User: Which part of the target's surface does this nanobody cover? The target is a bacterial phospholipase/carboxylesterase/thioesterase domain-containing protein.

Target sequence: MNKDIITIGDKQSADINLIWFHGYGANNWSFEPFIKLLNLNLDGRLHVIMPNATMDAGKRSWYPLPKYIDGKVEENNQGLLHSKKLISQLLDEHIDENKRIYLGGFSQGAALSLSMGLANDIKCEGIIAISGYVPSAQELSITNKDVEIYIAHGNKDMTITIDAYNKSIEFLKENGYEPIQFVDDCGHTISKRMIESLTSWLHEKL

Starting nanobody: QVQLQESGGGLVQAGGSLRLSCAASGSSFNFHYMGWYRQAPGKQREFVAISIFGKILIAGSVKGRFTISRDNAKNTVYLQMNSLEPEDTAVYYCNVVQGNIVYWGQGTQVTVSA

Predicted structure:
Amino acid sequence: MNKDIITIGDKQSADINLIWFHGYGANNWSFEPFIKLLNLNLDGRLHVIMPNATMDAGKRSWYPLPKYIDGKVEENNQGLLHSKKLISQLLDEHIDENKRIYLGGFSQGAALSLSMGLANDIKCEGIIAISGYVPSAQELSITNKDVEIYIAHGNKDMTITIDAYNKSIEFLKENGYEPIQFVDDCGHTISKRMIESLTSWLHEKL
Amino acid sequence: QVQLQESGGGLVQAGGSLRLSCAASGSSFNFHYMGWYRQAPGKQREFVAISIFGKILIAGSVKGRFTISRDNAKNTVYLQMNSLEPEDTAVYYCNVVQGNIVYWGQGTQVTVSA
């Protein structure tokens, strides 16, 4: 059942319902302090649902990672599509489509949020992607034309490089999006300045 | 690899006080996130108090009675628990977050008798 889900904030009084996806190998507990701080900054106006990915080879993963063979990236789009379907089914009982829904995450969770939000796997009005990328971009069936996107990244990120970030930004702009961008002088992390920037952006949406 | 050692738990009468300590080792740098959680039998683990980026968050059920503080030189976080009630009976866990990984202590039992 859903014993692995953390919820933060009050569903009745919140203006925005956020689904937050953790990074590869992490879990929802890794991000609870960040989400609590974010919600404090927003005067408790978020209701946040934080699922856990299933275990795969000893690590929590939302979808099959890209393979790196001879310097080439090979993405598993069919595995991604399968995973997105299962995740959507898992979250169906926790989502009220009559409410304002945002998807967000860090690293693999940010990538998942972009993929699911742009393709309307979960209907949402906003996407928050920190230190992510657009997975299988060339195969992505974009159907959510009105979604608003916040993207943050570290310029020293050695896990998902600034070049990969720039390619994701180019893809979004080519598809008619104008993401709000924040690049900080940090590595693969959520920095204090990213929290402040995201807070400002969400204040504008409340 | 980060290791956490809680101490200061025990048995106390209602209205009493306890101070929990949690020392982090295996790291040479300060943590931006240190916190206390608790779990009573048959209940979910719940937030008690967090210190994050210089901000303090306290659960409503213990606000005014519990205080979190930290000693950065010792990589130690403290939970001062005053005016204890039987409902505060639980195993208390500290945690830290480093990068993308959360580290938990093994927990210390706090039992508040009527």
């Amino acid at each position: 059942m859903n014993k692995d889900i953390i919820t933060i904030g009050d569903k009745q009084s919140a203006d925005i319902n956020l689904i937050w996806f953790h990074g590869y190998g992490a879990n929802n507990w890794s991000f609870e302090p960040f989400i609590k701080l974010l919600n404090l900054n927003l005067d408790g106006r978020l209701h946040v649902i934080m699922p856990n990915a299933t275990m795969d080879a000893g690590k929590r993963s939302w979808y099959p990672l890209p393979k790196y063979i001879d310097g080439k990236v090979e993405e598993n789009n069919q595995g991604l599509l399968h995973s997105k379907k299962l995740i959507s089914q898992l979250l169906d009982e926790h989502i009220d489509e009559n409410k304002r829904i945002y998807l967000g995450g860090f690293s693999q969770g940010a990538a998942l949020s972009l993929s699911m939000g742009l393709a309307n796997d979960i209907k949402c009005e906003g996407i928050i992607a920190i230190s992510g990328y657009v997975p299988s971009a060339q195969e992505l069936s974009i159907t959510n034309k009105d979604v608003e996107i916040y993207i943050a990244h570290g310029n020293k990120d050695m896990t998902i490089t600034i070049d990969a970030y720039n390619k994701s930004i180019e893809f979004l702009k080519e598809n008619g999006y104008e993401p709000i961008q924040f690049v900080d002088d940090c590595g693969h992390t959520i920095s204090k300045r990213m929290i402040e920037s995201l807070t400002s952006w969400l204040h504008e949406k409340l | 690899q980060v290791q956490l050692q809680e101490s200061g738990g025990g048995l106390v009468q209602a209205g009493g006080s306890l101070r929990l300590s949690c020392a982090a080792s295996g790291s040479s740098f300060n943590f931006h996130y240190m916190g206390w959680y608790r779990q009573a039998p048959g209940k979910q683990r719940e937030f008690v108090a967090i210190s994050i980026f210089g901000k303090i968050l306290i659960a409503g059920s213990v606000k005014g009675r519990f205080t979190i503080s930290r000693d950065n030189a010792k990589n130690t976080v403290y939970l001062q628990m005053n005016s204890l009630e039987p409902e505060d009976t639980a195993v208390y866990y500290c945690n830290v977050v480093q990068g993308n990984i959360v580290y938990w202590g093994q927990g210390t039992q706090v039992t508040v008798s009527a």

Reply: It covers mainly the helical stretch from target W29 to L40, reaching to Y24 and F106 on one side and K192 and I195 on the other. The nanobody's CDR2 lies along target P33, K36, L37 and L40, its framework meets target W29, E32 and K36, and its CDR3 hydrogen-bonds to target Y24 and S30. Numbering is sequential along each chain and follows no antibody scheme.

The structures are computed rather than measured, as is every verdict on whether a replacement strengthens, weakens or maintains binding. Each variant is compared with the baseline, the best design up to that point.

User: What does L57->G in CDR2 do?

Reply: The predicted effect is strongly negative. Binder L57 rests against target K36 and L40, whereas the glycine variant has no reliable docked arrangement. Removing the side chain probably uncovers that greasy patch and loosens the backbone.

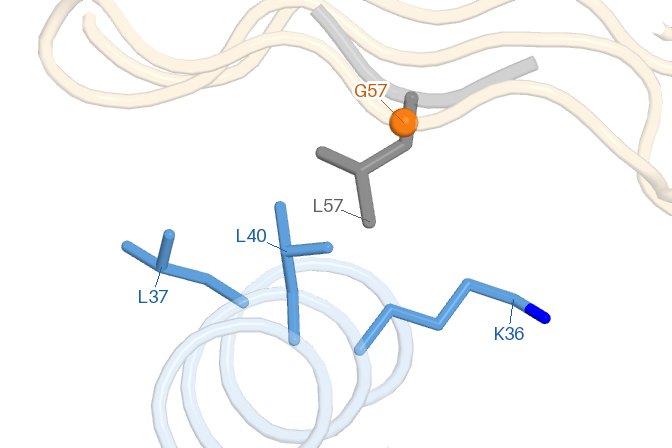
L57->G near target K36, L37 and L40, with the old side chain in gray, the new one in orange and the target's residues in blue. Throughout, dashed lines are the polar contacts of just the one model drawn; the text follows the consensus of the predictions, so the two can differ.

User: And a larger residue there, L57->Y?

Reply: This variant ranks far lower. It too cannot be placed on the target with confidence, so there are no new contacts to inspect. A rigid ring with a polar tip may be a poor match for the space leucine fills beside target K36 and L40.

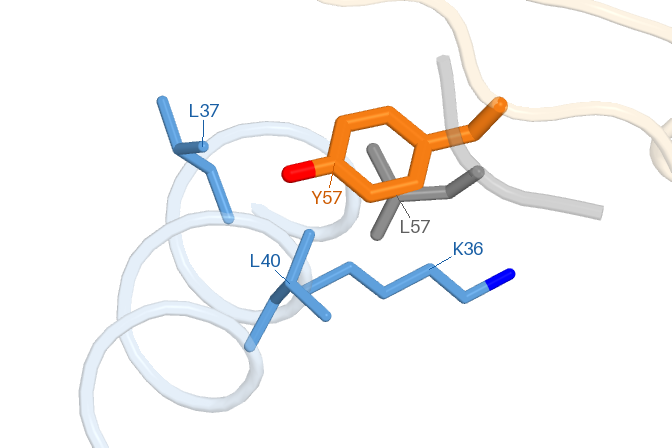
L57->Y beside target K36, L37 and L40.

User: What about I52->R, also in CDR2?

Reply: It is predicted to destabilize the complex greatly. Binder I52 sits on target P33 and L37, both nonpolar, and with arginine no dependable binding mode emerges. Burying a charge against those residues would likely be costly.

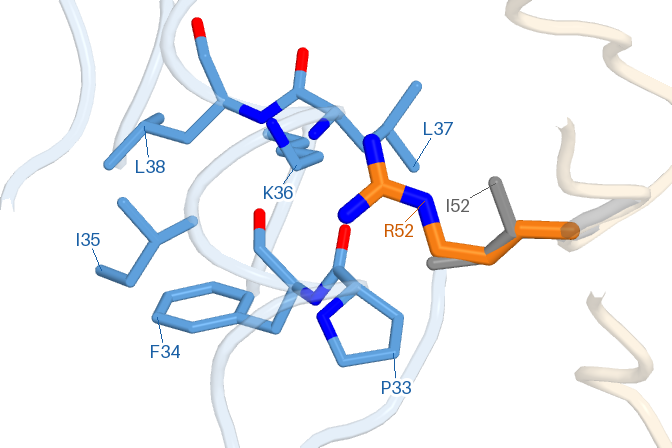
I52->R laid onto the earlier design's pose, with target P33, F34, K36 and L37.

User: How does I52->Y fare?

Reply: Predicted affinity is much lower, and the docking is again uncertain. Tyrosine is uncharged, so charge cannot explain both results here. Both replacements are bigger and more polar than isoleucine, which suggests that target P33 and L37 suit a compact hydrophobic partner.

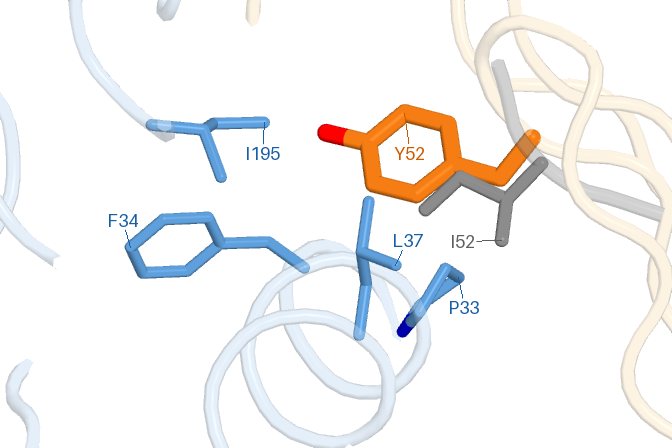
I52->Y with target P33, F34, L37 and I195.

User: What happens with L57->I?

Reply: It ranks higher and becomes the baseline. Isoleucine touches target K36 and L40 just as leucine does, while binder N100 loses its contact with target F106. The contacts do not explain the gain, though branching closer to the backbone might steady this part of the nanobody.

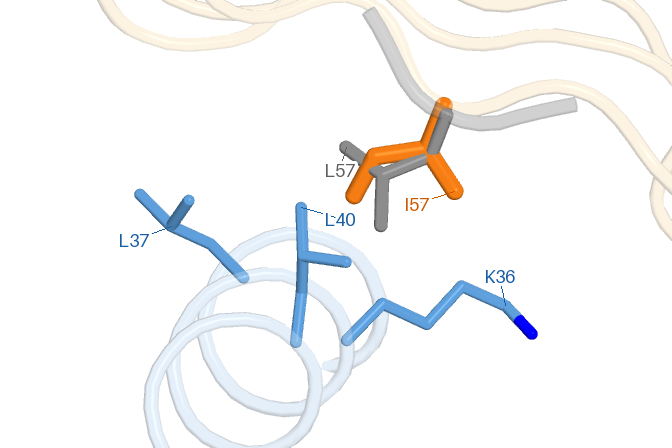
L57->I against target K36, L37 and L40.

User: What is the effect of I50->M in CDR2?

Reply: The predicted effect is strongly positive, and M50 joins I57 in the baseline. Methionine keeps isoleucine's partners, target P33 and K36, and binder N100 regains target F106. An unbranched, flexible chain may settle more comfortably against the proline ring and the lysine's hydrocarbon stem, although the contacts alone hardly account for so large a change.

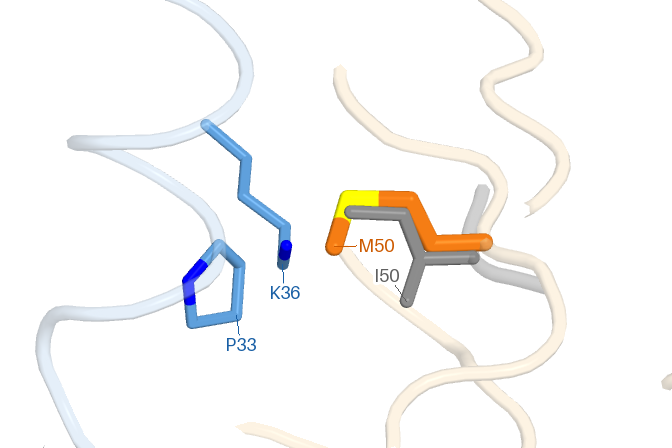
I50->M next to target P33 and K36.

User: Moving to CDR3, what about V102->S?

Reply: Predicted affinity is lower. Binder V102 lies against target W29 and S30 and makes a backbone hydrogen bond to S30. Serine still touches S30 but loses both the tryptophan contact and that bond. Valine's methyl groups probably help hold the loop where its backbone can pair with the target.

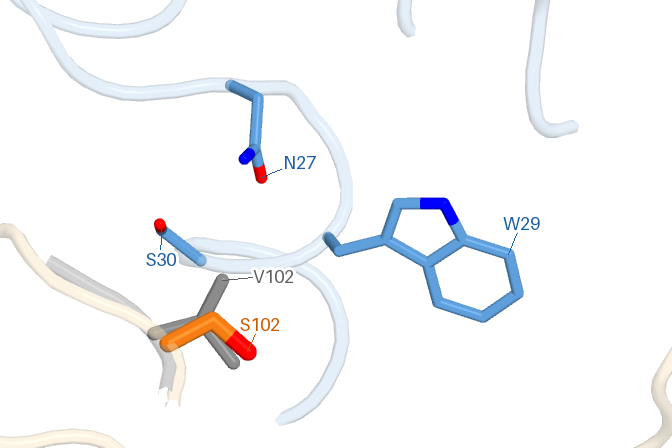
V102->S near target N27, W29 and S30.

User: And N100->M in the same loop?

Reply: This replacement is predicted to stabilize the complex, so it is carried forward. Binder N100 hydrogen-bonds to the backbone of target Y24 and touches A26 and F106. Methionine gives up Y24 and A26, keeps F106 and its own backbone bond to target S30, and reaches target F31, F34, T189 and I190. Filling this largely hydrophobic pocket seems to outweigh the lost polar bond.

CDR2 adjusts too. Binder I52 and F53 pick up target F34, and F53 trades target I195 for L37. Binder K55 comes off target L37, and binder I57 off target K36.

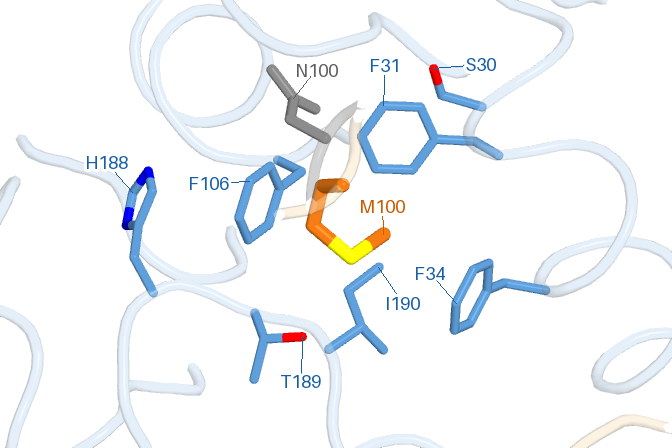
N100->M among target S30, F31, F34, F106, T189 and I190.

User: What does the neighbouring I101->L do?

Reply: The predicted effect is about neutral, and the baseline keeps isoleucine. Either side chain rests on target A26, so this small nonpolar contact appears indifferent to where the chain branches.

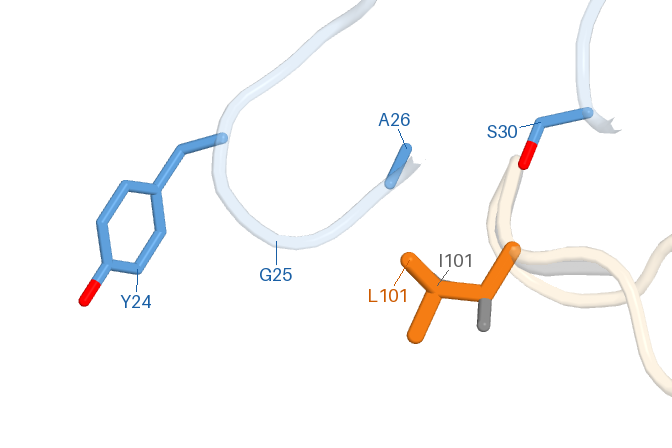
I101->L beside target Y24, G25, A26 and S30.

User: How about Y33->W in CDR1?

Reply: The variant ranks much lower. Binder Y33 lies on target P33, whereas tryptophan contacts target F34 instead. Binder Y37 stops packing against target E32, and binder F53 slips from target F34 and L37 to I195. The bigger ring seems to give up the proline contact and unsettle its neighbours.

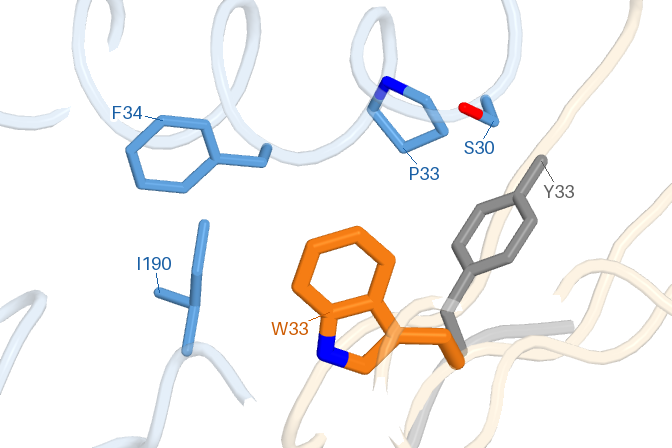
Y33->W with target S30, P33, F34 and I190.

User: What comes of F53->D in CDR2?

Reply: Predicted affinity is far lower. Binder F53 nestles among target F34, L37, S191 and K192, but aspartate only grazes L37 and K192. Binder I52 and V97 also lose target F34. Although a lysine is nearby, a short, charged side chain evidently cannot replace the ring's broad nonpolar surface.

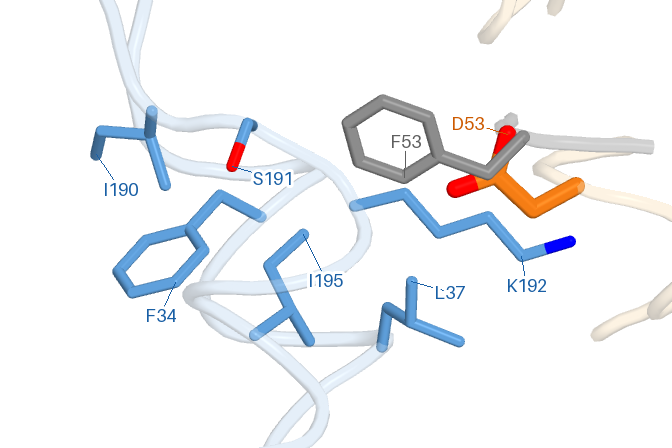
F53->D near target F34, L37, S191 and K192.

User: And I101->N?

Reply: It is predicted to destabilize the complex severely. Asparagine loses isoleucine's hold on target A26 and finds no lasting partner, while binder I52 and F53 both leave target F34. Since leucine is tolerated here, nonpolar character is probably what counts, perhaps by keeping CDR3 seated.

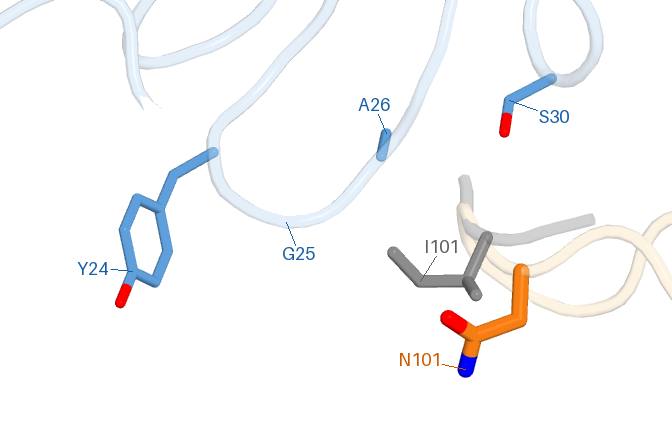
I101->N by target Y24, G25, A26 and S30.

User: What if only a hydroxyl is removed, with Y33->F?

Reply: The predicted effect is strongly negative. Phenylalanine still touches target P33, but binder F53 loses target L37 and S191, and a baseline hydrogen bond between binder K55 and target N41 disappears. The hydroxyl may help organize the surrounding loops. It has no modelled hydrogen bond to the target, however, so the reason remains unclear.

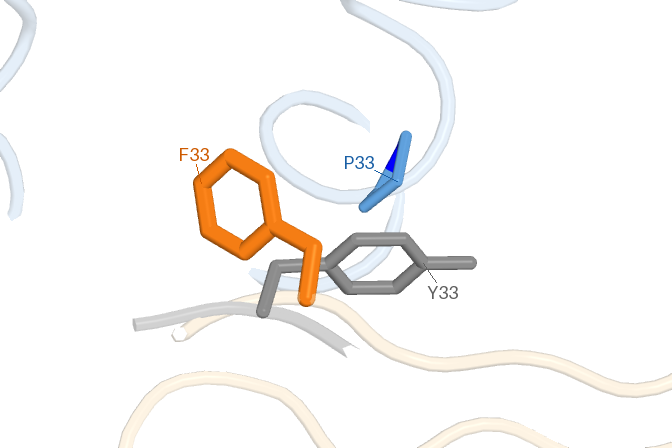
Y33->F against target P33.

User: How does F53->M compare with the baseline?

Reply: It ranks lower. Methionine keeps target L37 and K192 and adds I195, but lets go of F34 and S191. The bond from binder K55 to target N41 is also lost. The penalty is milder than with aspartate, which suggests that a nonpolar chain does part of the job and a flat ring does it better.

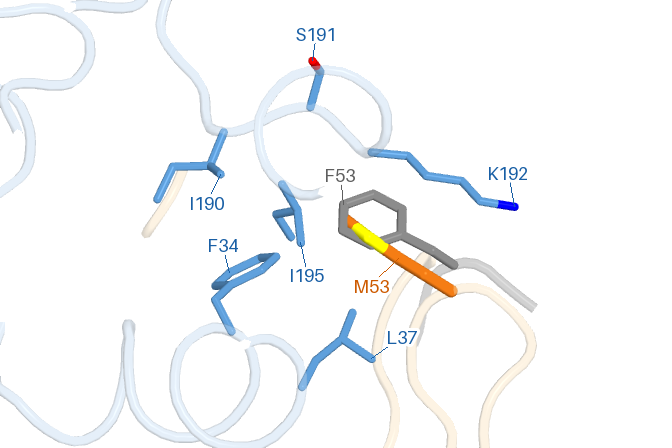
F53->M with target F34, L37, S191, K192 and I195.

User: What about Y33->R?

Reply: Predicted affinity is much lower. Arginine stays in touch with target P33, yet binder I52 and F53 lose target F34, and framework residue R45 loses target W29. With all three replacements of this tyrosine, binder F53, K55 and I57 revert to their earlier contacts with target I195, L37 and K36, respectively. Tyrosine may therefore support the way CDR2 sits in the baseline.

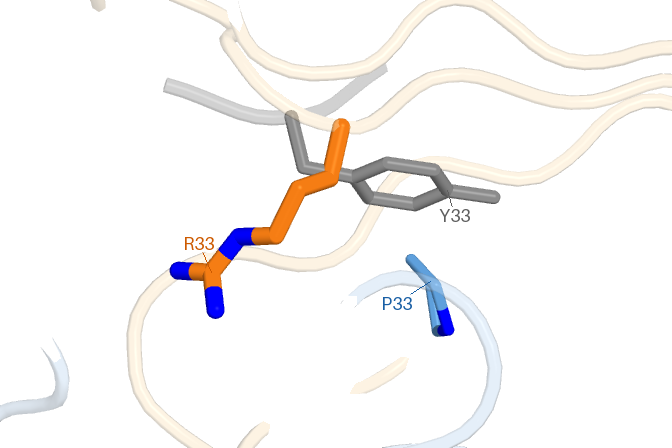
Y33->R beside target P33.

User: What does F53->Y do?

Reply: It ranks about level with the baseline, which retains phenylalanine. Tyrosine preserves the contacts with target F34, L37 and K192, drops S191, and hydrogen-bonds to the backbone of target I190. The shared ring appears to do the work, and the new bond may only repay the cost of taking a hydroxyl out of water.

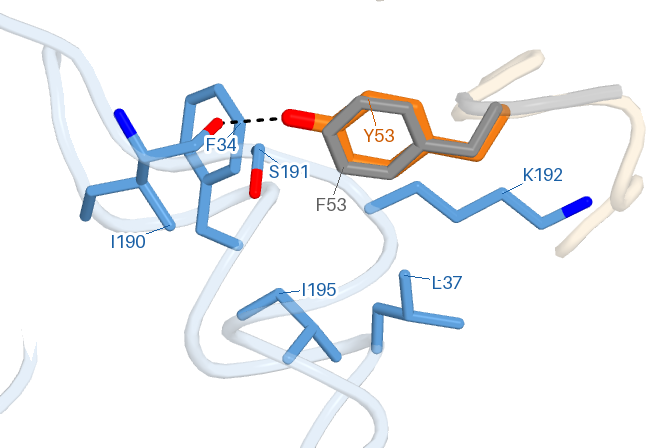
F53->Y among target F34, L37, I190 and K192.

User: And I57->M?

Reply: Predicted affinity is essentially unchanged, so isoleucine stays. In the current baseline, binder I57 touches target L37 and L40. Methionine touches K36 and L40 instead, and binder K55 loses its bond to target N41. That bond thus looks dispensable, while a medium-sized nonpolar chain on target L40 is common to the tolerated residues here.

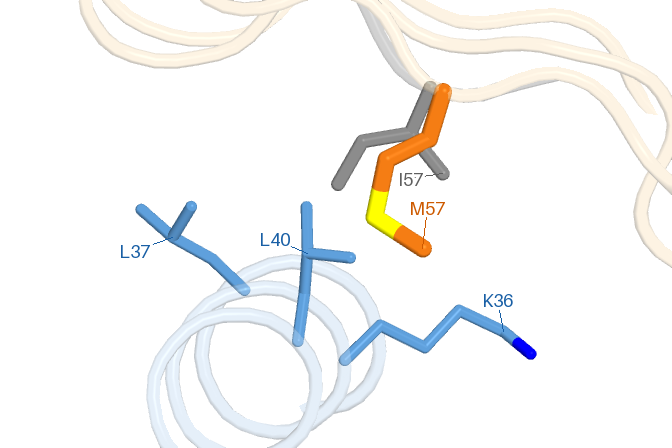
I57->M next to target K36, L37 and L40.

User: What happens with F53->P?

Reply: The predicted effect is heavily negative, and no trustworthy arrangement of the complex is found. Proline removes the aromatic ring that meets target F34, L37, S191 and K192. It also restricts the backbone, which could distort the CDR2 turn.

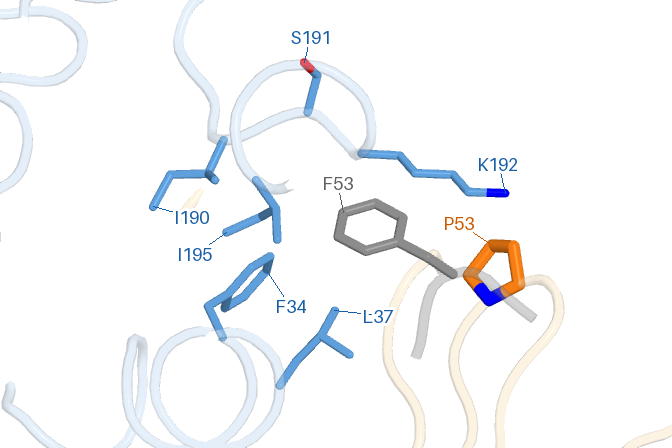
F53->P laid onto the earlier design's pose, with target F34, L37, S191 and K192.

User: Which design comes out best overall?

Reply: The one carrying I50->M/L57->I/N100->M. It ranks far higher than the starting nanobody, and its interface is predicted with confidence.

Final sequence: QVQLQESGGGLVQAGGSLRLSCAASGSSFNFHYMGWYRQAPGKQREFVAMSIFGKIIIAGSVKGRFTISRDNAKNTVYLQMNSLEPEDTAVYYCNVVQGMIVYWGQGTQVTVSA

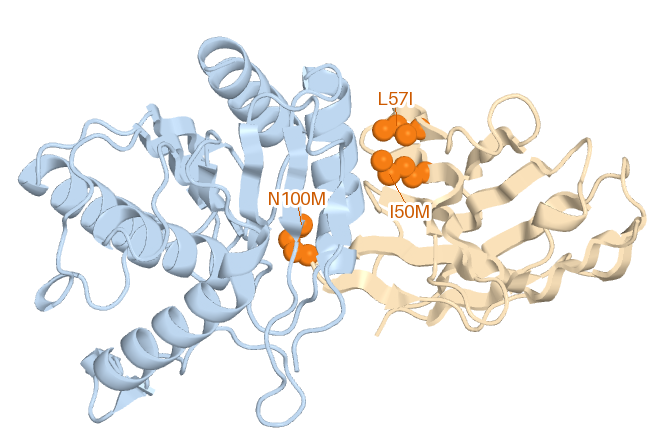
The whole final complex, with the target in pale blue, the binder in pale orange and the side chains of I50->M/L57->I/N100->M as orange spheres.

User: So what does this target want from a binder?

Reply: The predictions favor well-fitted nonpolar side chains along its helical face and in the adjoining pocket. In CDR2, that means methionine at 50 on target P33, isoleucine at 52 on target P33, F34 and L37, and phenylalanine or tyrosine at 53 between target F34, L37 and K192. Binder position 57 does best with isoleucine or methionine on target L40.

In CDR3, they favor methionine at 100 in the pocket lined by target F31, F34, F106, T189 and I190, isoleucine or leucine at 101 on target A26, and valine at 102 against target W29. The backbones of binder 100 and 102 hydrogen-bond to target S30. In CDR1, tyrosine at 33 outranks every alternative tried, even phenylalanine. Framework residues Y37, R45, F47 and W104 cover target W29, E32 and K36, but their importance is untested.

The predictions argue against arginine or tyrosine at binder position 52, glycine or tyrosine at 57, and small polar residues at 101 or 102. They also disfavor giving up the aromatic ring at 53, especially for aspartate or proline.